Changing a nanobody against a DUF7683 protein

The target is a DUF7683 domain-containing protein from Pleionea mediterranea. Its site is a patch of strands and adjoining loops that mixes hydrophobic and charged side chains. Nothing here was tested at the bench: structures and binding outcomes alike come from computation.

Target: MIDMEFKVRRYISEFSEETDELIAEYDLGSFELKEFQIEFGEPNSESPMFDCYPIKECNVEFLAKYLEKEPEWDFVHKAYFLEAHAI

Starting nanobody: QVQLQESGGGLVQAGGSLRLSCAVSGSGLTIIYMDWYRQAPGKQRELVASLTGLGRIYYADSVKGRFTITRDNAKNTVYLQMNSLKPEDTAVYYCHAKVRLRRELSTIEDYWGQGTQVTVSS

Backbone model:
């Protein structure tokens, strides 16, 4: 199952843990719904994953396969979330 | 507790203008993006405009050049300036916000307003 990128923007949001401000967004270059459901523990196989999913350090190697530009990961000072925006 | 309050709807003649406002209230929040949607009777809700926290703007093709979305960060308020209104723009307009909440646990939530009616007469 392949998501239609034209209607749904999938990206990683990056926040400062010090200021709570949104710092950056990193668009996914590709998306594989079933692989992401497994990686992020989505129990509903019919979910299109339009909710927000926290990213943990253990997710980094998986996400690297789908990102054109990878964040400079800093789980001490930053928070990261997998996001979807219907546009 | 987060609440969205729309205002500025009403009745206007074709060719006229309206400005919608959506104020986001609550503490400990950061707005990730805000959208305007609309729903005409018997139709599905459709995206009209989006504004992200980093300044990306998206418009539906049907409103490009006529509608402008802006935000006042100090007031946590988004506006939709609607110019050159057409009868086809008649709908209930809904504000939507995606926000990060920093309470005990950090969560990301979706909030919707109750809607404001826009009616464009010919």
């Amino acid at each position: 199952m392949i998501d239609m990128e034209f209607k749904v923007r999938r990206y990683i949001s990056e926040f400062s843990e010090e200021t709570d401000e949104l710092i950056a967004e990193y668009d996914l270059g590709s998306f594989e719904l079933k692989e992401f459901q497994i990686e992020f523990g989505e129990p509903n196989s019919e979910s299109p994953m339009f909710d927000c999913y926290p990213i943990k350090e253990c997710n980094v190697e998986f996400l690297a396969k789908y990102l054109e530009k990878e964040p400079e990961w800093d789980f001490v000072h930053k928070a990261y979330f997998l996001e979807a925006h219907a546009i | 507790q987060v609440q969205l309050q729309e205002s500025g709807g009403g009745l206007v003649q074709a060719g006229g203008s309206l400005r919608l406002s959506c104020a986001v209230s609550g503490s400990g929040l950061t707005i990730i993006y805000m959208d305007w949607y609309r729903q005409a009777p018997g139709k599905q809700r459709e995206l009209v405009a989006s504004l992200t926290g980093l300044g990306r703007i998206y418009y539906a093709d049907s409103v490009k050049g006529r509608f402008t979305i802006t935000r006042d960060n100090a007031k946590n308020t988004v506006y939709l300036q609607m110019n050159s209104l057409k009868p086809e723009d008649t709908a209930v307009y809904y504000c939507h916000a995606k926000v990060r909440l920093r309470r005990e646990l950090s969560t990301i939530e979706d909030y919707w307003g109750q809607g404001t009616q826009v009616t464009v007469s010919s």

Numbering runs sequentially along each chain, without an antibody scheme. The target's strands present R9, F15, I23 to E25, D27, F81 and E83 to I87, and its loops add E17, D20, L22 and C52. All changes are in the nanobody. Each mutant is built on and compared with the template, the best design so far.

What does G53Q+R100M+I108L do? G53 in CDR2 grazes target L22. In CDR3, R100 lies against target F15 and F81 and pairs with E17, while I108 meets target C52 and F81.

Result: Predicted binding is weaker, and the model finds no reliable placement. Methionine cannot form a salt bridge, but any of the changes could be responsible.

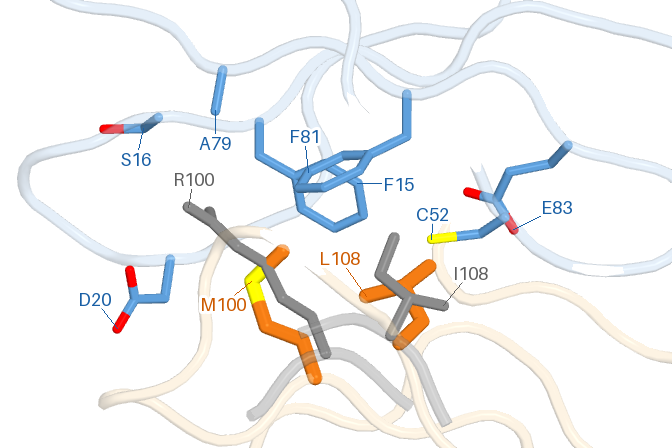
R100M+I108L near target F15, C52 and F81, with old side chains gray, new ones orange and target residues blue. Dashes in these pictures mark polar contacts in a single prediction; a bond that most other predictions lack is treated as absent in the text.

How does T30I+S50Y fare? T30 in CDR1 hydrogen-bonds to the backbone of target D20, and S50 in CDR2 to target H85.

Result: It is a poorer predicted binder, with an uncertain pose. Isoleucine lacks a hydroxyl and tyrosine holds its own much farther out, so both bonds may suffer.

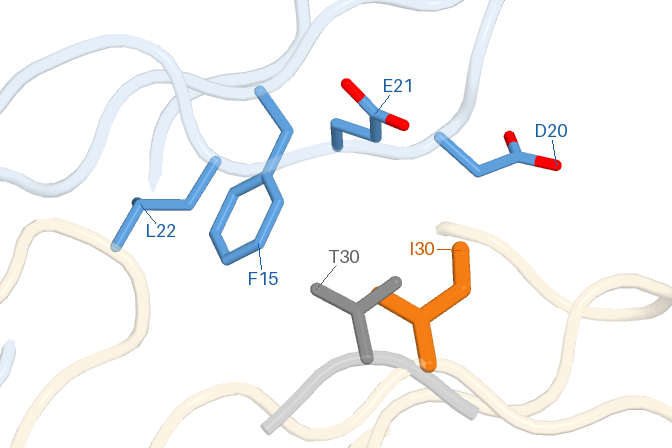
T30I beside target F15, D20 and L22.

What about L54G+R100Q? L54 in CDR2 rests along target L22 to E25, and R100 pairs with target E17.

Result: The pair is predicted to be damaging, leaving no dependable pose. Lost packing, lost charge or both could explain it.

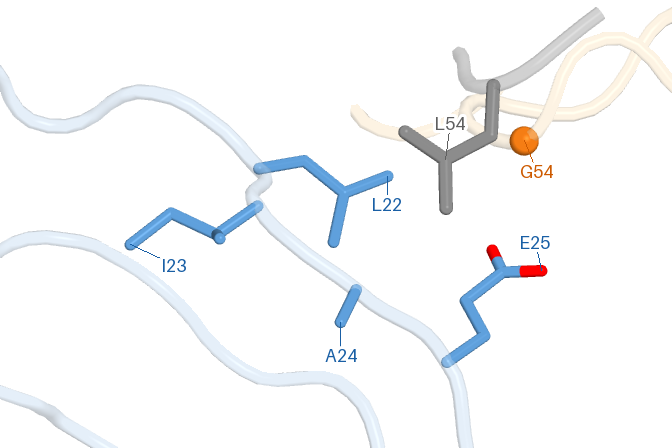
L54G, overlaid on the template's pose, beside target L22 to E25.

What happens with S106W, at a CDR3 serine that only brushes target F81?

Result: The change is predicted to be tolerated, with binding about level, and is not kept. Tryptophan lies against target D20, suggesting room for a large ring but little profit from that contact.

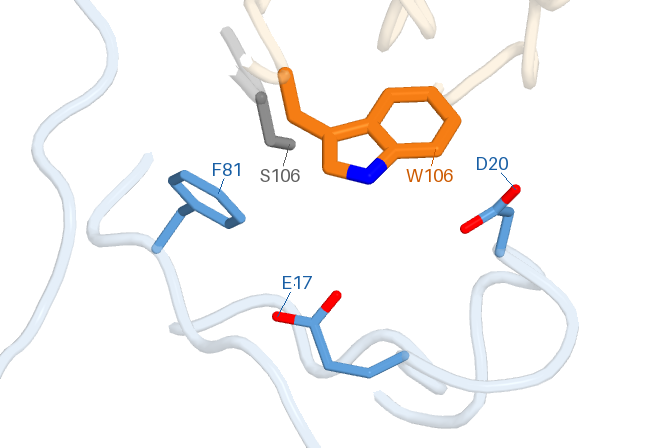
S106W near target E17, D20 and F81.

How does T30I+R56E+Y58R compare? T30 bonds to the backbone of target D20. In CDR2, R56 pairs with target D27 while lying against the like-charged R9, and Y58 covers target I87.

Result: Predicted binding is weaker, and the pose is unresolved. Glutamate might suit target R9 but should repel D27, and the other changes confound the comparison.

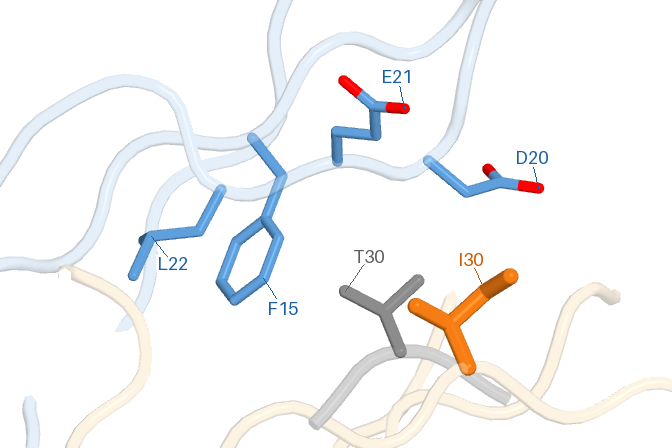
T30I near target D20, E21 and L22.

What does T30A do alone, at the threonine bonded to target D20?

Result: It is predicted to be damaging, with no trustworthy placement. Alanine is too small for crowding to be likely, so the missing hydrogen bond is a reasonable explanation.

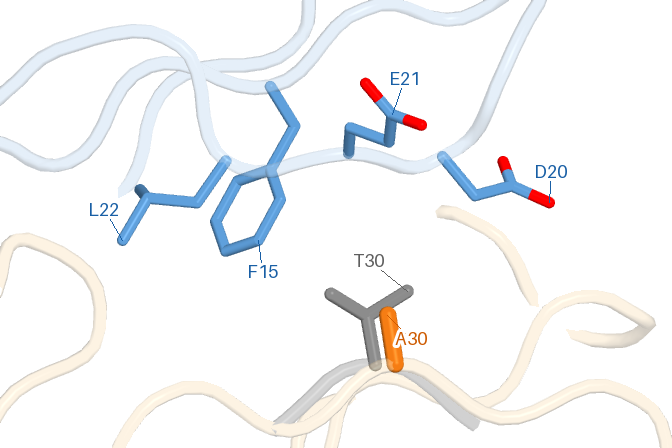
T30A beside target F15 and D20.

What follows from L54R, where leucine lies along target L22, I23, A24 and E25?

Result: This is a poorer predicted binder that the model cannot place reliably. Although target E25 offers an opposite charge, this largely nonpolar stretch probably prefers a compact hydrophobic partner.

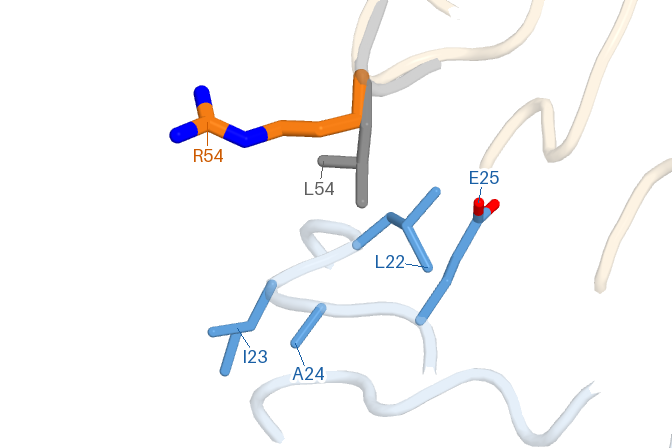
L54R, overlaid on the template's pose, beside target L22 to E25.

What is the effect of Y33D+R56S? Y33 in CDR1 bonds to the backbone of target A84 and rests on H85, while R56 pairs with target D27.

Result: Predicted binding is weaker, without a settled pose. Both replacements are probably too short to preserve those contacts.

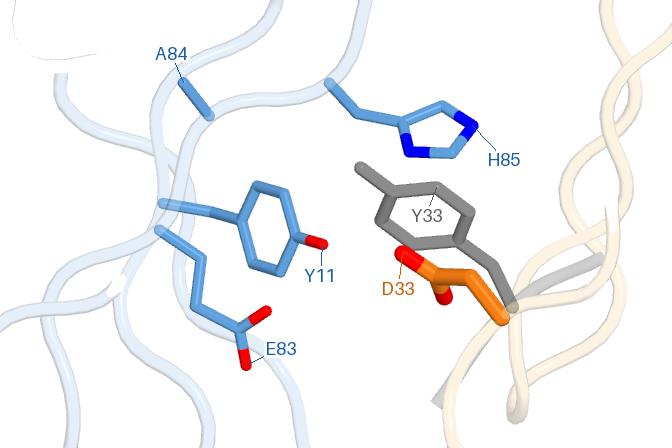
Y33D near target Y11, A84 and H85.

Where does L54H+R102N lead? L54 covers target L22 to E25, and R102 in CDR3 forms salt bridges with target E17 and D20.

Result: The combination is predicted to be damaging, and its placement is unclear. Histidine is more polar than leucine and asparagine is uncharged, so either could be at fault.

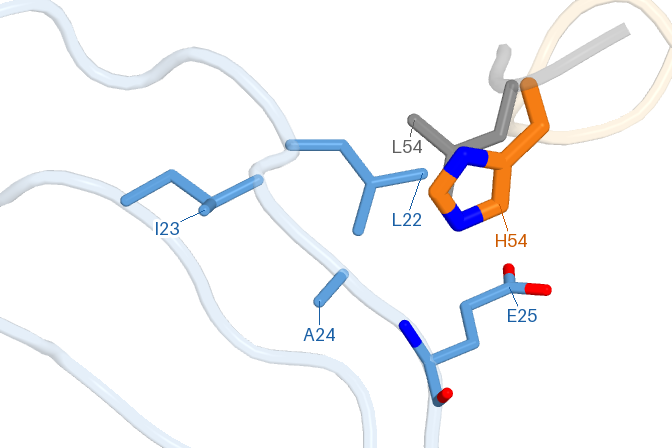
L54H beside target L22 to E25.

And T30H+Y33D? These CDR1 residues bond to the target backbone at D20 and A84, respectively.

Result: The mutant is a poorer predicted binder with no convincing pose. Backbone hydrogen bonds need precise reach, which both replacements may lack.

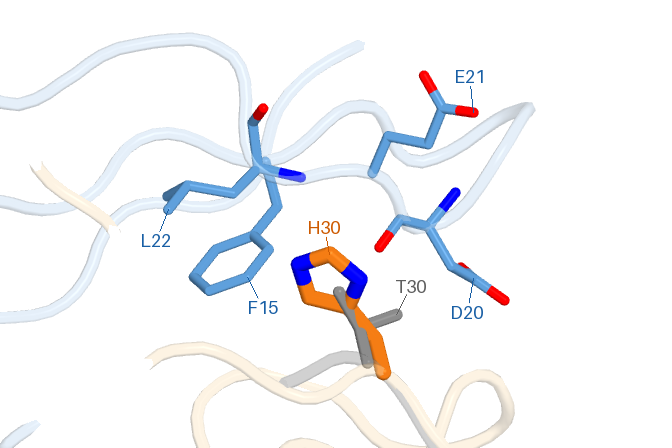
T30H, overlaid on the template's pose, near target F15 and D20.

How about Y33K+S106Y? Y33 meets target A84 and H85, while S106 skims target F81.

Result: Predicted binding is weaker, and the pose is uncertain. Since position 106 accepted tryptophan, losing Y33 is the likelier cause, though this is not isolated.

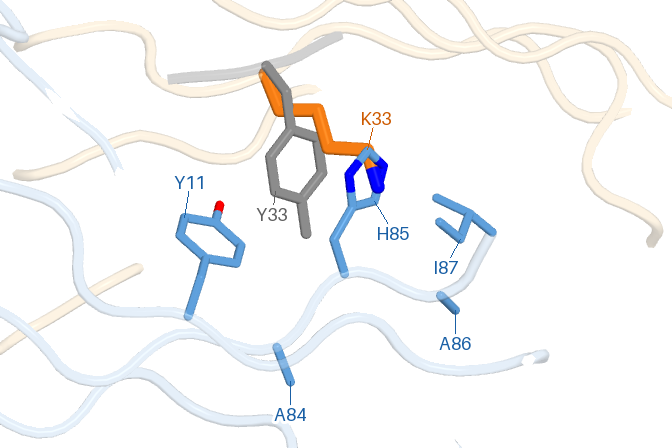
Y33K, overlaid on the template's pose, near target A84 and H85.

What comes of T30S+I32W? T30 bonds to target D20, and I32 in CDR1 sits against target F15.

Result: These changes are predicted to be damaging, and no firm pose emerges. Serine keeps a hydroxyl, so tryptophan's bulk is a suspect, but threonine's methyl group may matter too.

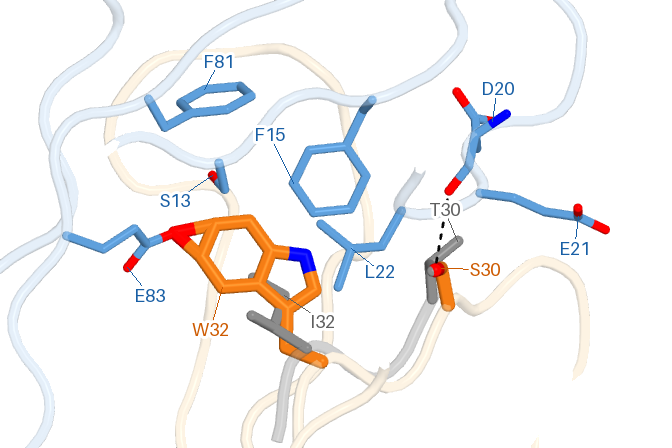
T30S+I32W near target F15, D20 and L22.

How does I32L+S106W+I108G perform? I32 contacts target F15, S106 grazes target F81, and I108 lies against target C52 and F81.

Result: It is a better predicted binder and becomes the template. The pose shifts: L32 stays on target F15, W106 reaches target P54, and G108 scarcely meets target C52. S50 loses its bond to target H85, R56 its packing on target R9, and R100 its salt bridge to target E17. S106W alone was neutral, so the gain seems to need at least one other change; perhaps glycine lets CDR3 settle differently.

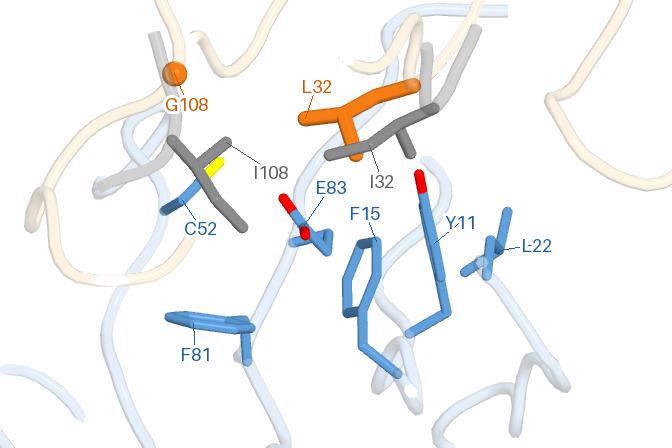
I32L+I108G near target F15, C52 and F81.

What does R100K do, given that R100 now rests only on target F81?

Result: The change is predicted to be advantageous and is carried forward. K100 lies against target F15, C52 and F81 and forms a salt bridge with E83, while L32 gains contact with target L22 and E83. Lysine's slimmer tip probably fits beside the rings while delivering its charge to the acid.

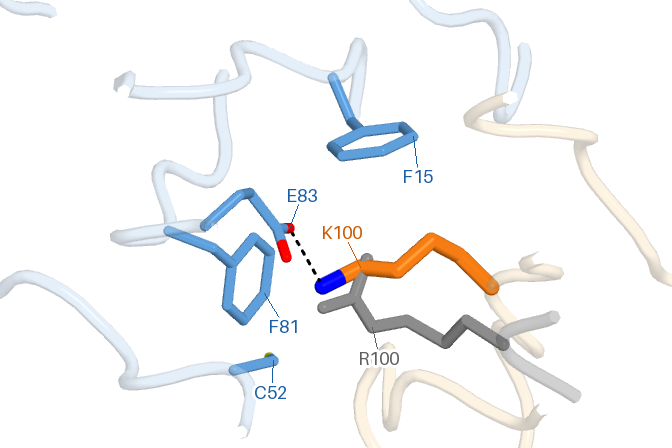
R100K among target F15, C52, F81 and E83.

What about Y33R+T52N? Y33 still engages target A84 and H85, and T52 in CDR2 lightly touches target R9, E25 and H85.

Result: Predicted binding is far weaker, with no credible pose. Arginine may disrupt the tyrosine's bond and ring packing, although T52N could contribute.

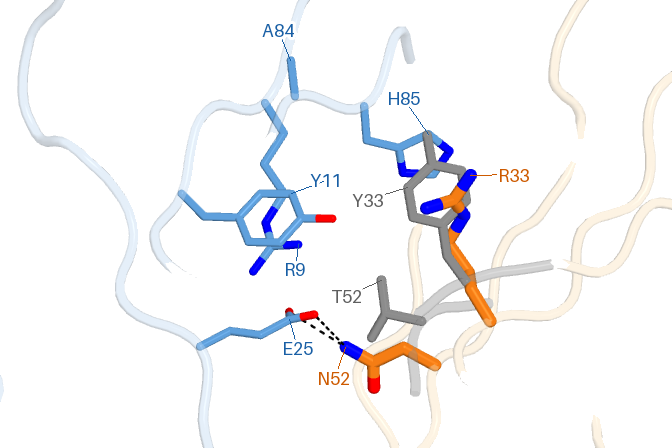
Y33R+T52N near target R9, E25, A84 and H85.

What happens with L29F+I57T, at CDR1 and CDR2 positions that make no consistent contact with the target?

Result: Predicted binding is stronger, and both changes join the template. Neither new residue has a steady contact, but L32 firms up against target F15 and L54 against target I23. An indirect effect on loop shape is possible; the contacts do not establish the cause.

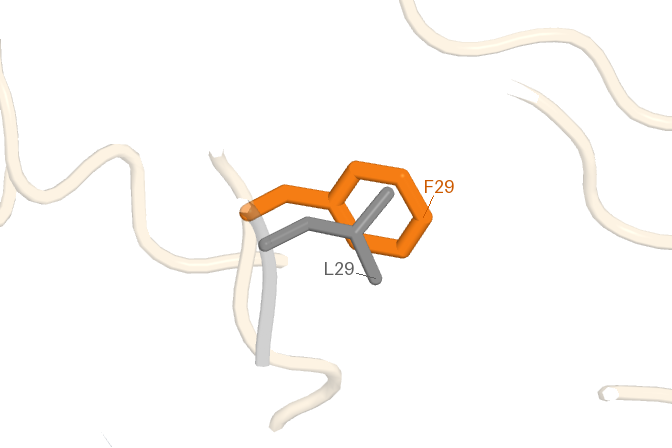
L29F, with no target residue close enough to draw.

What does K100L do, where lysine lies on target F15 and F81 and pairs with E83?

Result: It is predicted to be damaging, so lysine stays. Leucine keeps both ring contacts but loses the salt bridge. The binder's K98 gains a bond to the backbone of target F50, while L32 leaves target L22 and L54 leaves target I23. Packing alone appears insufficient here.

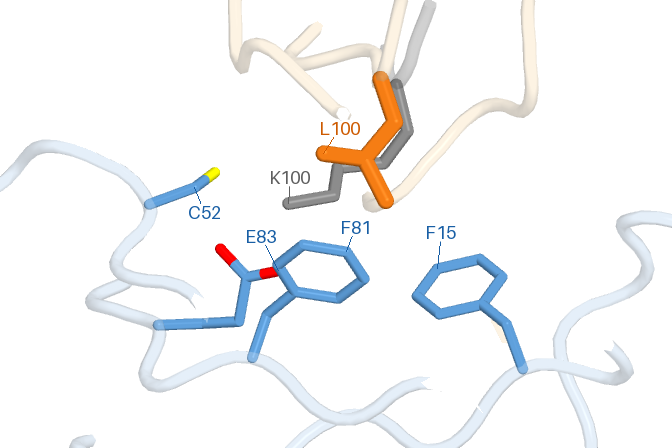
K100L among target F15, C52, F81 and E83.

The best design overall carries L29F+I32L+I57T+R100K+S106W+I108G. It is a far better predicted binder than the start, with a confidently modelled interface.

Final nanobody: QVQLQESGGGLVQAGGSLRLSCAVSGSGFTILYMDWYRQAPGKQRELVASLTGLGRTYYADSVKGRFTITRDNAKNTVYLQMNSLKPEDTAVYYCHAKVKLRRELWTGEDYWGQGTQVTVSS

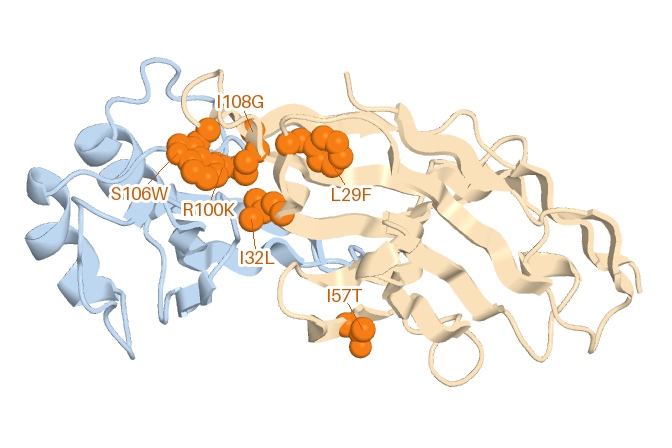
The final complex, with the target pale blue, the binder pale orange and side chains that differ from the start as orange spheres.

The predictions favor a binder that covers target F15 and F81 and supplies positive charge to the nearby acids. In the final model, L32 meets target F15, L22 and E83, and W106 lies on target F15, D20, A79 and F81, with glycine at binder position 108; these three arrived together and share the credit. Position 100 prefers lysine, which both packs and reaches target E83. R102 pairs with target E17 and D20, and R56 with target D27.

Single changes support keeping threonine at binder position 30, for the backbone of target D20, and leucine at 54, for target L22 to E25. Y33 also looks worth keeping for target A84 and H85, though it was never changed alone. D35 bonds to target H85, and L47 and Y58 cover target I87. The predictions argue against alanine at 30, arginine at 54, a purely hydrophobic residue such as leucine at 100 and, less certainly, charged residues at 33.